Interviewer: What surface of the target does the binder cover?

Designer: A largely nonpolar patch of helices, bordered by more polar loops, on a recombinase family protein from Streptomyces. The binder is an 80-residue minibinder that meets it with its second and third helices. All structures and outcomes here are predictions, and real binding may differ.

Interviewer: The target's sequence is: MATSTLPKAVAFLRVAPQDTDKLTAAQEKLFTQYAERHGFDLRHIEFESESTVNVSRIGQVIGEHKAQHFLVLSMQNVTTHAVIADALEQAIMLGSGAEIHEVETEEPNSR

The starting binder is: MTAEEYEAYLEKFIRQFKETKNPVVKAVLTMGIGIAALMAVLAEKGEAEPEEAQSSKEYVEQGDQVVDMQIKIDAARANN

A model of the two together, with the target as the first chain:
């Protein structure tokens, strides 16, 4: 049973136009299951459907919810540019203190 | 993205590269400078391939955002 004292988490998911509702629901389930296993209060799942990811929105979402945990499938889901991913991880940790969790640990990617 | 937009990013990135001591930010800017300079030329000539143009636009926009984030963080930490 969740309480108001559980650590807050937010998730971020990029959704491609060809993704089915079934796929998106399965990905959302990964976030909710991960949060349940780790005792997190999952406050929000931010969906990004634009062709160009809005990196600054990630910082806003973490701040708006005062999240201590940031959940993604993988950093490749957030951005395909490795140098950007590395810089974003640093900015998130130093700026907010949030711990980043890549919840997708299995092979192959279900997409 | 137009040549003029790439040139604006190029000028910004070069200035930020000279001002920052953060090696992660310098790495983002180094690649962004190369991309913006090349794509300004290709966009002016109308020679940019669609996939290359999309990937380059994404990098430059994302790079600008993450650099701005990190500069704000660095400024806040320097004040504390």
């Amino acid at each position: 049973m969740a309480t108001s004292t559980l650590p807050k988490a937010v998730a971020f998911l990029r959704v491609a136009p060809q993704d089915t509702d079934k796929l998106t629901a399965a990905q959302e389930k990964l976030f909710t299951q991960y949060a349940e296993r780790h005792g997190f209060d999952l406050r929000h799942i931010e969906f990004e459907s634009e062709s160009t990811v809005n990196v600054s929105r990630i910082g806003q979402v973490i701040g708006e919810h005062k999240a201590q945990h940031f959940l993604v499938l993988s950093m490749q889901n957030v951005t395909t540019h490795a140098v950007i991913a590395d810089a974003l991880e640093q900015a998130i940790m130093l700026g907010s203190g949030a711990e980043i969790h890549e919840v997708e640990t299995e092979e192959p990617n279900s997409r | 993205m137009t040549a003029e937009e790439y040139e604006a990013y190029l000028e910004k990135f070069i200035r930020q590269f000279k001002e920052t001591k953060n090696p992660v930010v310098k790495a983002v800017l180094t690649m962004g400078i190369g991309i913006a300079a090349l794509m300004a030329v290709l966009a002016e000539k109308g020679e940019a391939e669609p996939e290359e143009a999309q990937s380059s636009k994404e990098y430059v926009e994302q790079g600008d955002q993450v650099v701005d984030m990190q500069i704000k963080i660095d400024a806040a930490r320097a004040n504390n």

How do they fit together?

Designer: On the binder's second helix, V24 lies against the target's A87 and Q90, while V28 and M31 cover the target's V83. The third helix runs from the target's loops at T52 and H81 to its L94 and G95. Each design is made from, and compared with, the running best, initially this starting binder.

Interviewer: What happens with E61->T/Q65->I, on the third helix?

Designer: Computed binding goes down sharply. Originally E61 rests against the target's T52, and Q65 hydrogen-bonds to the target backbone at V55 and S56. Isoleucine's side chain cannot make such bonds, which may matter, but the design has no reliable placement and neither replacement is tested alone.

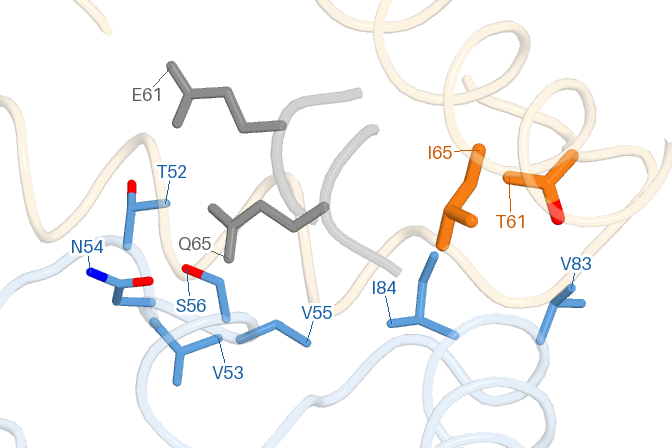
E61->T/Q65->I overlaid on the earlier pose near target T52, V55 and S56, with old side chains gray, new ones orange and target residues blue. Each close-up shows one of several predicted models, with close polar atoms joined by dashes; some don't hold up in repeat predictions, and the text doesn't count them.

Interviewer: And E58->D/I73->L, along the same helix?

Designer: Predicted binding is weaker. D58 gains a hydrogen bond to the target's T52, and L73 covers the target's A91, L94 and G95 as isoleucine does. Elsewhere, the binder's Q70 gains a bond to target Q90, while its Q65 leaves target N54. These contacts don't readily explain the decline.

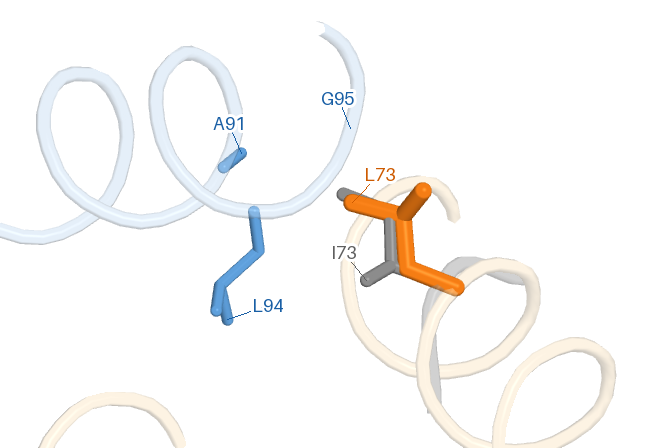
I73->L beside target A91, L94 and G95.

Interviewer: What about G63->K, midway along that helix?

Designer: The calculation strongly disfavors it. G63 just brushes the target's I84, and with lysine the binder has no dependable position. Glycine has no side chain, so a long, charged one probably finds too little room beside that nonpolar residue.

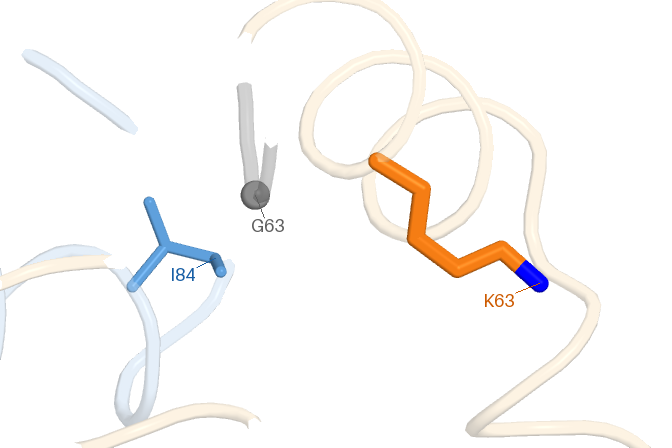
G63->K beside target I84.

Interviewer: How does N22->S/Q54->R fare?

Designer: Computed binding is about unchanged, so the starting binder stays. N22, in a loop, grazes the target's Q90, and Q54, on the third helix, grazes the target's S51 and T52. Neither new residue keeps a steady contact, and the binder's Q70 loses its hydrogen bond to the backbone of target A91. These contacts seem to contribute little.

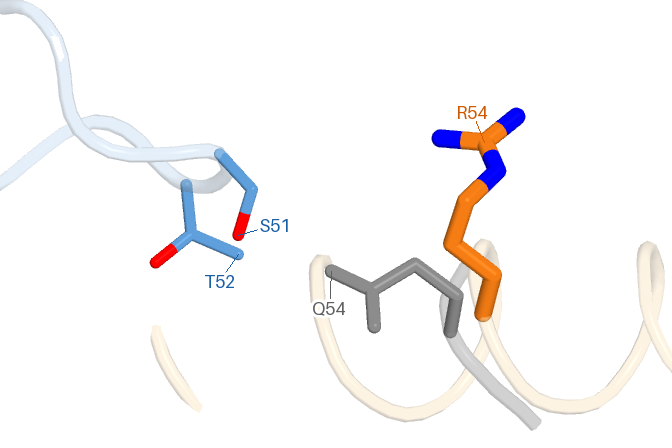
Q54->R near target S51 and T52.

Interviewer: What does A27->K do on the second helix?

Designer: Computed binding goes up, making this the running best. Alanine hardly reaches the target's V83, whereas lysine lies against it. Lysine has a long hydrocarbon stem, which plausibly covers the valine while leaving the charged tip in water.

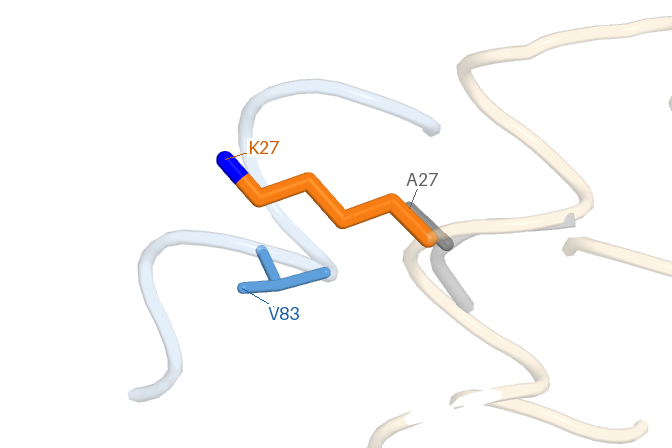
A27->K beside target V83.

Interviewer: With K27 in place, what about Q62->Y on the third helix?

Designer: Predicted binding is much weaker. Q62 sits against the target's V53 and I84 and hydrogen-bonds to its T79. Tyrosine adds contact with the target's T52 and V55 but loses that bond, and the binder's E61 loses one to T52. Extra bulk apparently cannot make up for the polar fit.

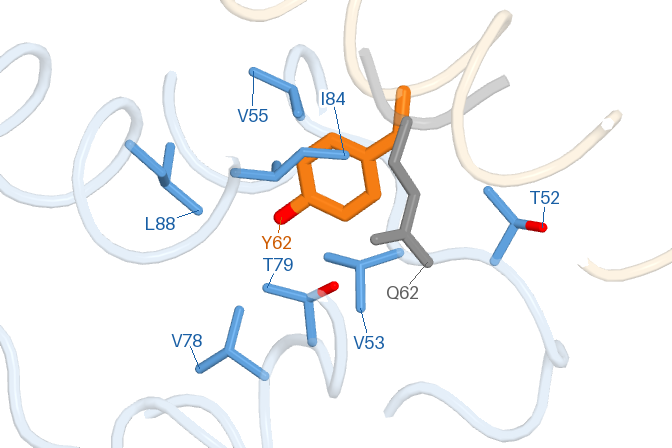
Q62->Y among target T52, V53, V55, T79 and I84.

Interviewer: And Q62->S/M69->D?

Designer: This design is heavily disfavored by the calculation, with no trustworthy pose. Serine may be too short to reach the target's T79. Aspartate puts a charge where M69, further along the helix, touches the target's nonpolar V55 and A91. Either could be responsible.

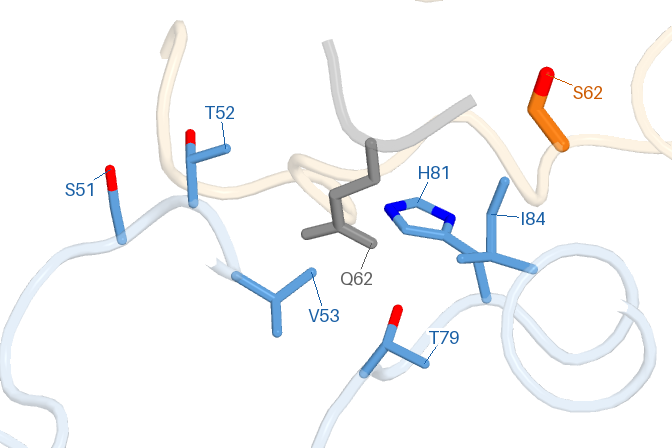
Q62->S overlaid on the earlier pose, near target V53, T79 and I84.

Interviewer: What comes of Q65->H/Q70->M, both on the third helix?

Designer: Predicted binding stays about level, and the pair is not kept. Histidine still touches the target's V55 but lacks glutamine's bonds to the target backbone at V53 and V55. Methionine settles against the target's Q90 and A91, which Q70 only skims. A loss and a gain may cancel, or both may be small.

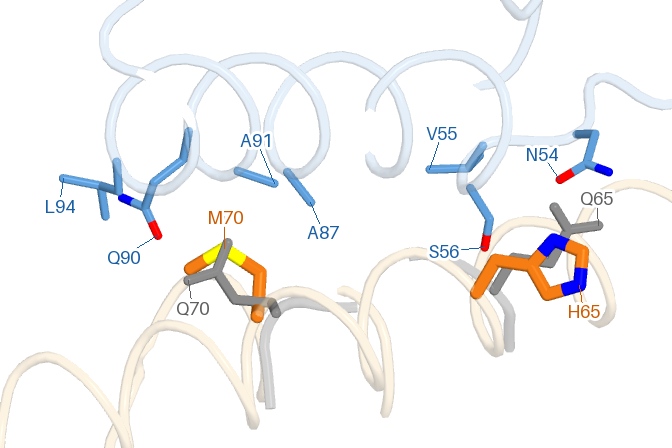
Q65->H/Q70->M with target V55, Q90 and A91.

Interviewer: How about V66->E/I73->V?

Designer: Computed binding falls steeply, and the binder's placement becomes uncertain. In the running best, these third-helix residues cover nonpolar ground: V66 meets the target's A87 and L88, and I73 its A91, L94 and G95. Burying glutamate's charge is a likely cost, though the shorter valine at 73 could contribute.

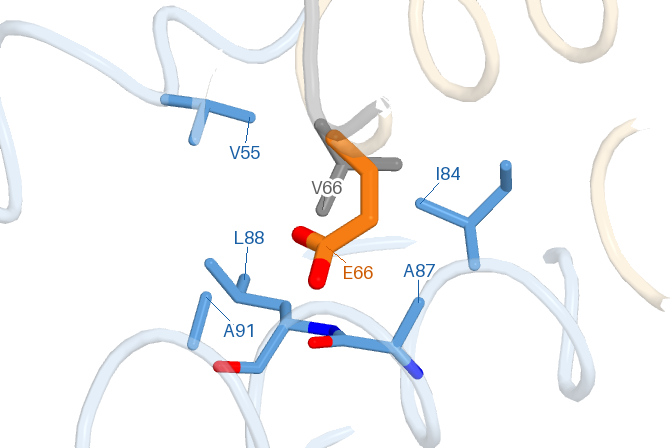
V66->E overlaid on the earlier pose, near target V55, A87 and L88.

Interviewer: And Q54->S/Q62->F?

Designer: Predicted binding is far weaker, with no convincing arrangement of the complex. Q54 only brushes the target's S51, whereas Q62 makes a bond to target T79 that phenylalanine's ring cannot. Given the tyrosine result, position 62 is the likelier cause, although this pair doesn't isolate it.

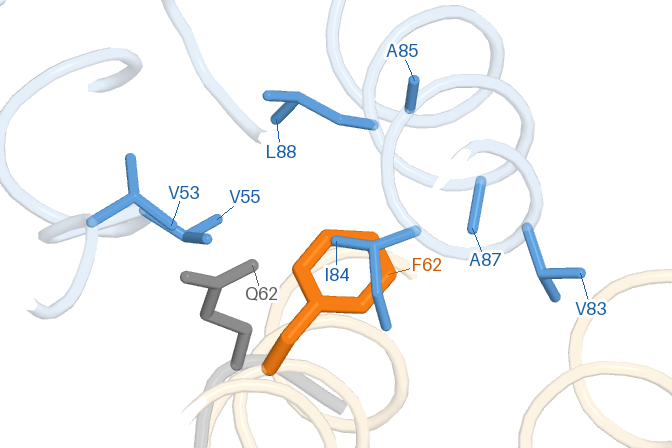
Q62->F overlaid on the earlier pose, near target V53, V55 and I84.

Interviewer: What follows from Q65->N/I73->S?

Designer: A large drop in computed binding, and no reliable pose to inspect. Asparagine keeps glutamine's amide but is shorter, so it may miss the target backbone at V53 and V55. Serine removes the nonpolar bulk that I73 lays against the target's A91 and L94. Their effects can't be separated.

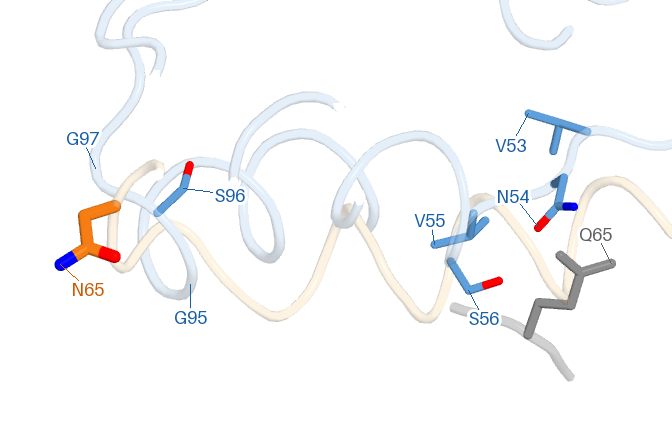
Q65->N overlaid on the earlier pose, near target V53, N54, V55 and S56.

Interviewer: What about the third-helix neighbors, E58->R/Y59->W?

Designer: They are strongly disfavored by the calculation. E58 lightly touches the target's S51, T80 and H81, while Y59 leans on its H81 and I84. A reversed charge or a larger ring might disturb this corner, but the new design's position is too uncertain to say.

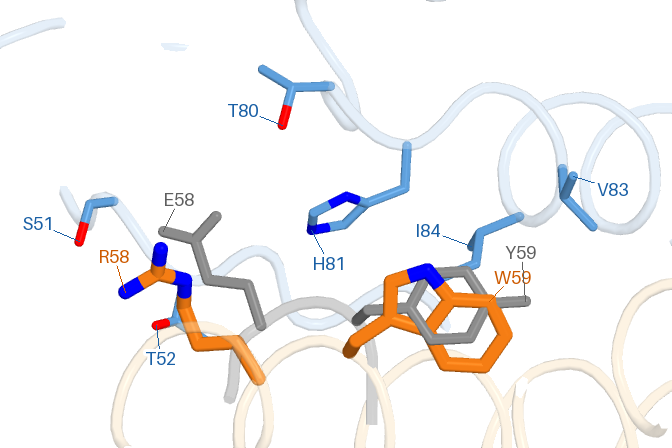
E58->R/Y59->W near target T80, H81, V83 and I84.

Interviewer: And K27->T/E58->D?

Designer: Computed binding goes down. Threonine scarcely reaches the target's V83, D58 only grazes the target's T52 and H81, and the binder's Q65 loses its bond to the backbone of target V53. That fits the idea that reach matters at 27, but D58 also appears in an earlier disfavored pair and may share the blame.

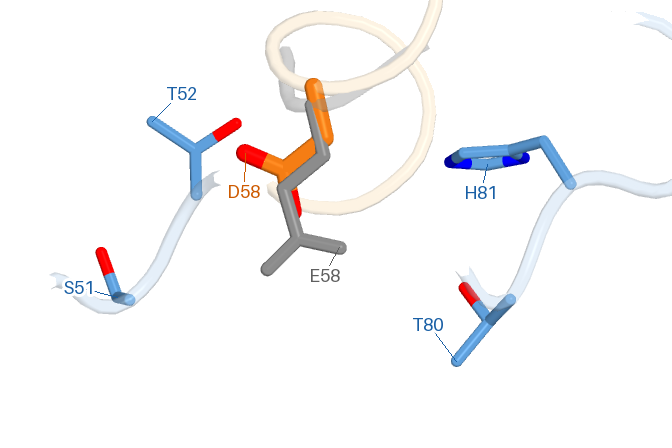
E58->D near target S51, T52, T80 and H81.

Interviewer: How does A43->T/Q70->L turn out?

Designer: It is favored by the calculation, and both replacements join K27 in the running best. Position 43, on the second helix, has no steady target contact before or after. Leucine rests on the target's A87, Q90 and A91, where glutamine makes only glancing contact. Covering those alanines is the plausible gain, though leucine isn't tested alone, and the pair containing methionine here shows no net benefit.

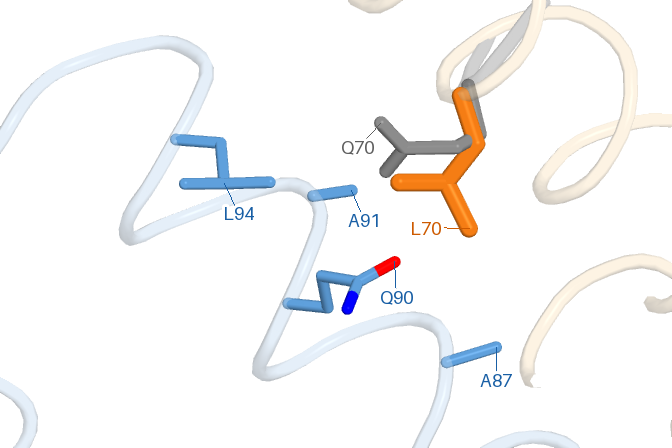
Q70->L beside target A87, Q90, A91 and L94.

Interviewer: From there, what about L38->E/Y59->F?

Designer: Predicted binding is stronger, and both are carried forward. Neither residue at 38, on the second helix, steadily touches the target. Phenylalanine keeps tyrosine's contacts with the target's H81 and I84 and adds V83, although the binder's M69 loses target V55. Dropping the hydroxyl may suit this nonpolar spot, but E38 could also help indirectly.

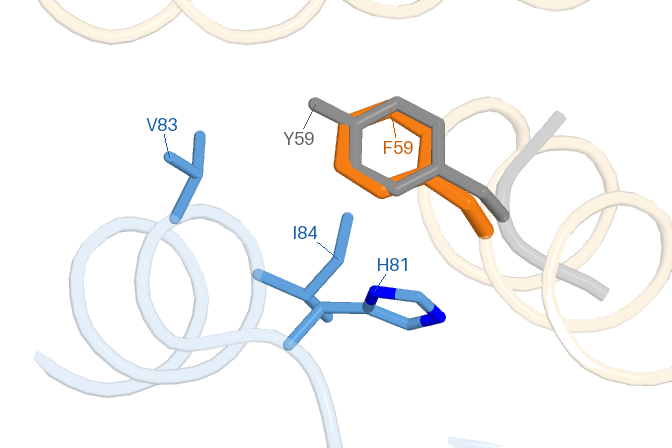
Y59->F beside target H81, V83 and I84.

Interviewer: And Q62->L?

Designer: Predicted binding weakens. In the running best, Q62 hydrogen-bonds to the target's T79 and to its backbone at V53 and V78. Leucine touches the target's V53, T79 and I84 without those bonds. Other contacts shift, including a new salt bridge from the binder's E58 to target R14 and a restored bond from its Q65 to target V53, but apparently they don't compensate.

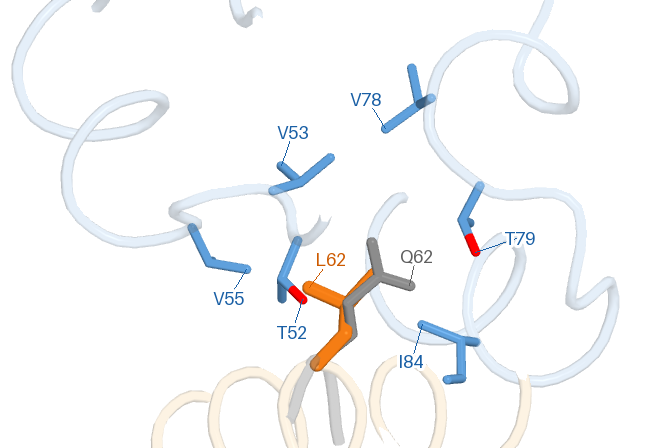
Q62->L among target V53, V78, T79 and I84.

Interviewer: Which design is best overall?

Designer: The one carrying A27->K/L38->E/A43->T/Y59->F/Q70->L, whose predicted binding is much stronger than the starting binder's. Its sequence is: MTAEEYEAYLEKFIRQFKETKNPVVKKVLTMGIGIAAEMAVLTEKGEAEPEEAQSSKEFVEQGDQVVDMLIKIDAARANN

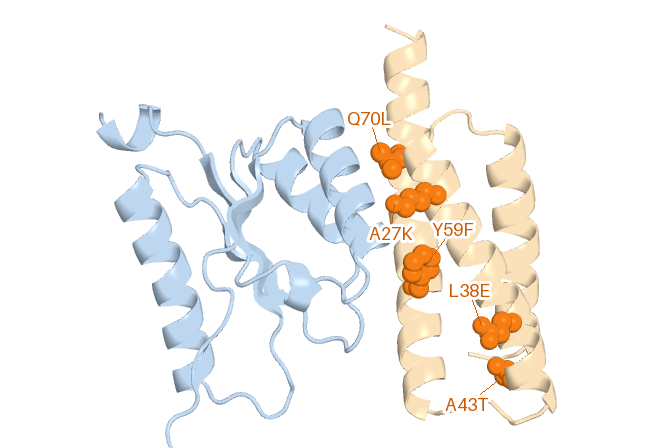
The final complex, with the target pale blue, the binder pale orange and side chains that differ from the start as orange spheres.

Interviewer: So what does this target want from a binder?

Designer: The predictions favor hydrogen bonds at the target's loops and nonpolar cover along its helix from V83 to G95. The clearest polar preference is glutamine at binder position 62, whose amide can both donate and accept bonds and links two target loops. The binder's Q65 also bonds to the target backbone, though histidine there is tolerated alongside M70.

For cover, the predictions favor a long side chain such as lysine at binder position 27, joining V28 and M31 around the target's V83. The binder's V24, F59, V66, M69, L70 and I73 complete the nonpolar face, with the caution that V24 is untested and the others change only in pairs.

They disfavor aromatic residues or leucine at 62, and lysine in place of G63. Less certainly, the paired designs argue against negative charge at 66 or 69, smaller side chains at 73 and a larger ring at 59. Touching more of this target is not enough if the replacement gives up well-placed hydrogen bonds.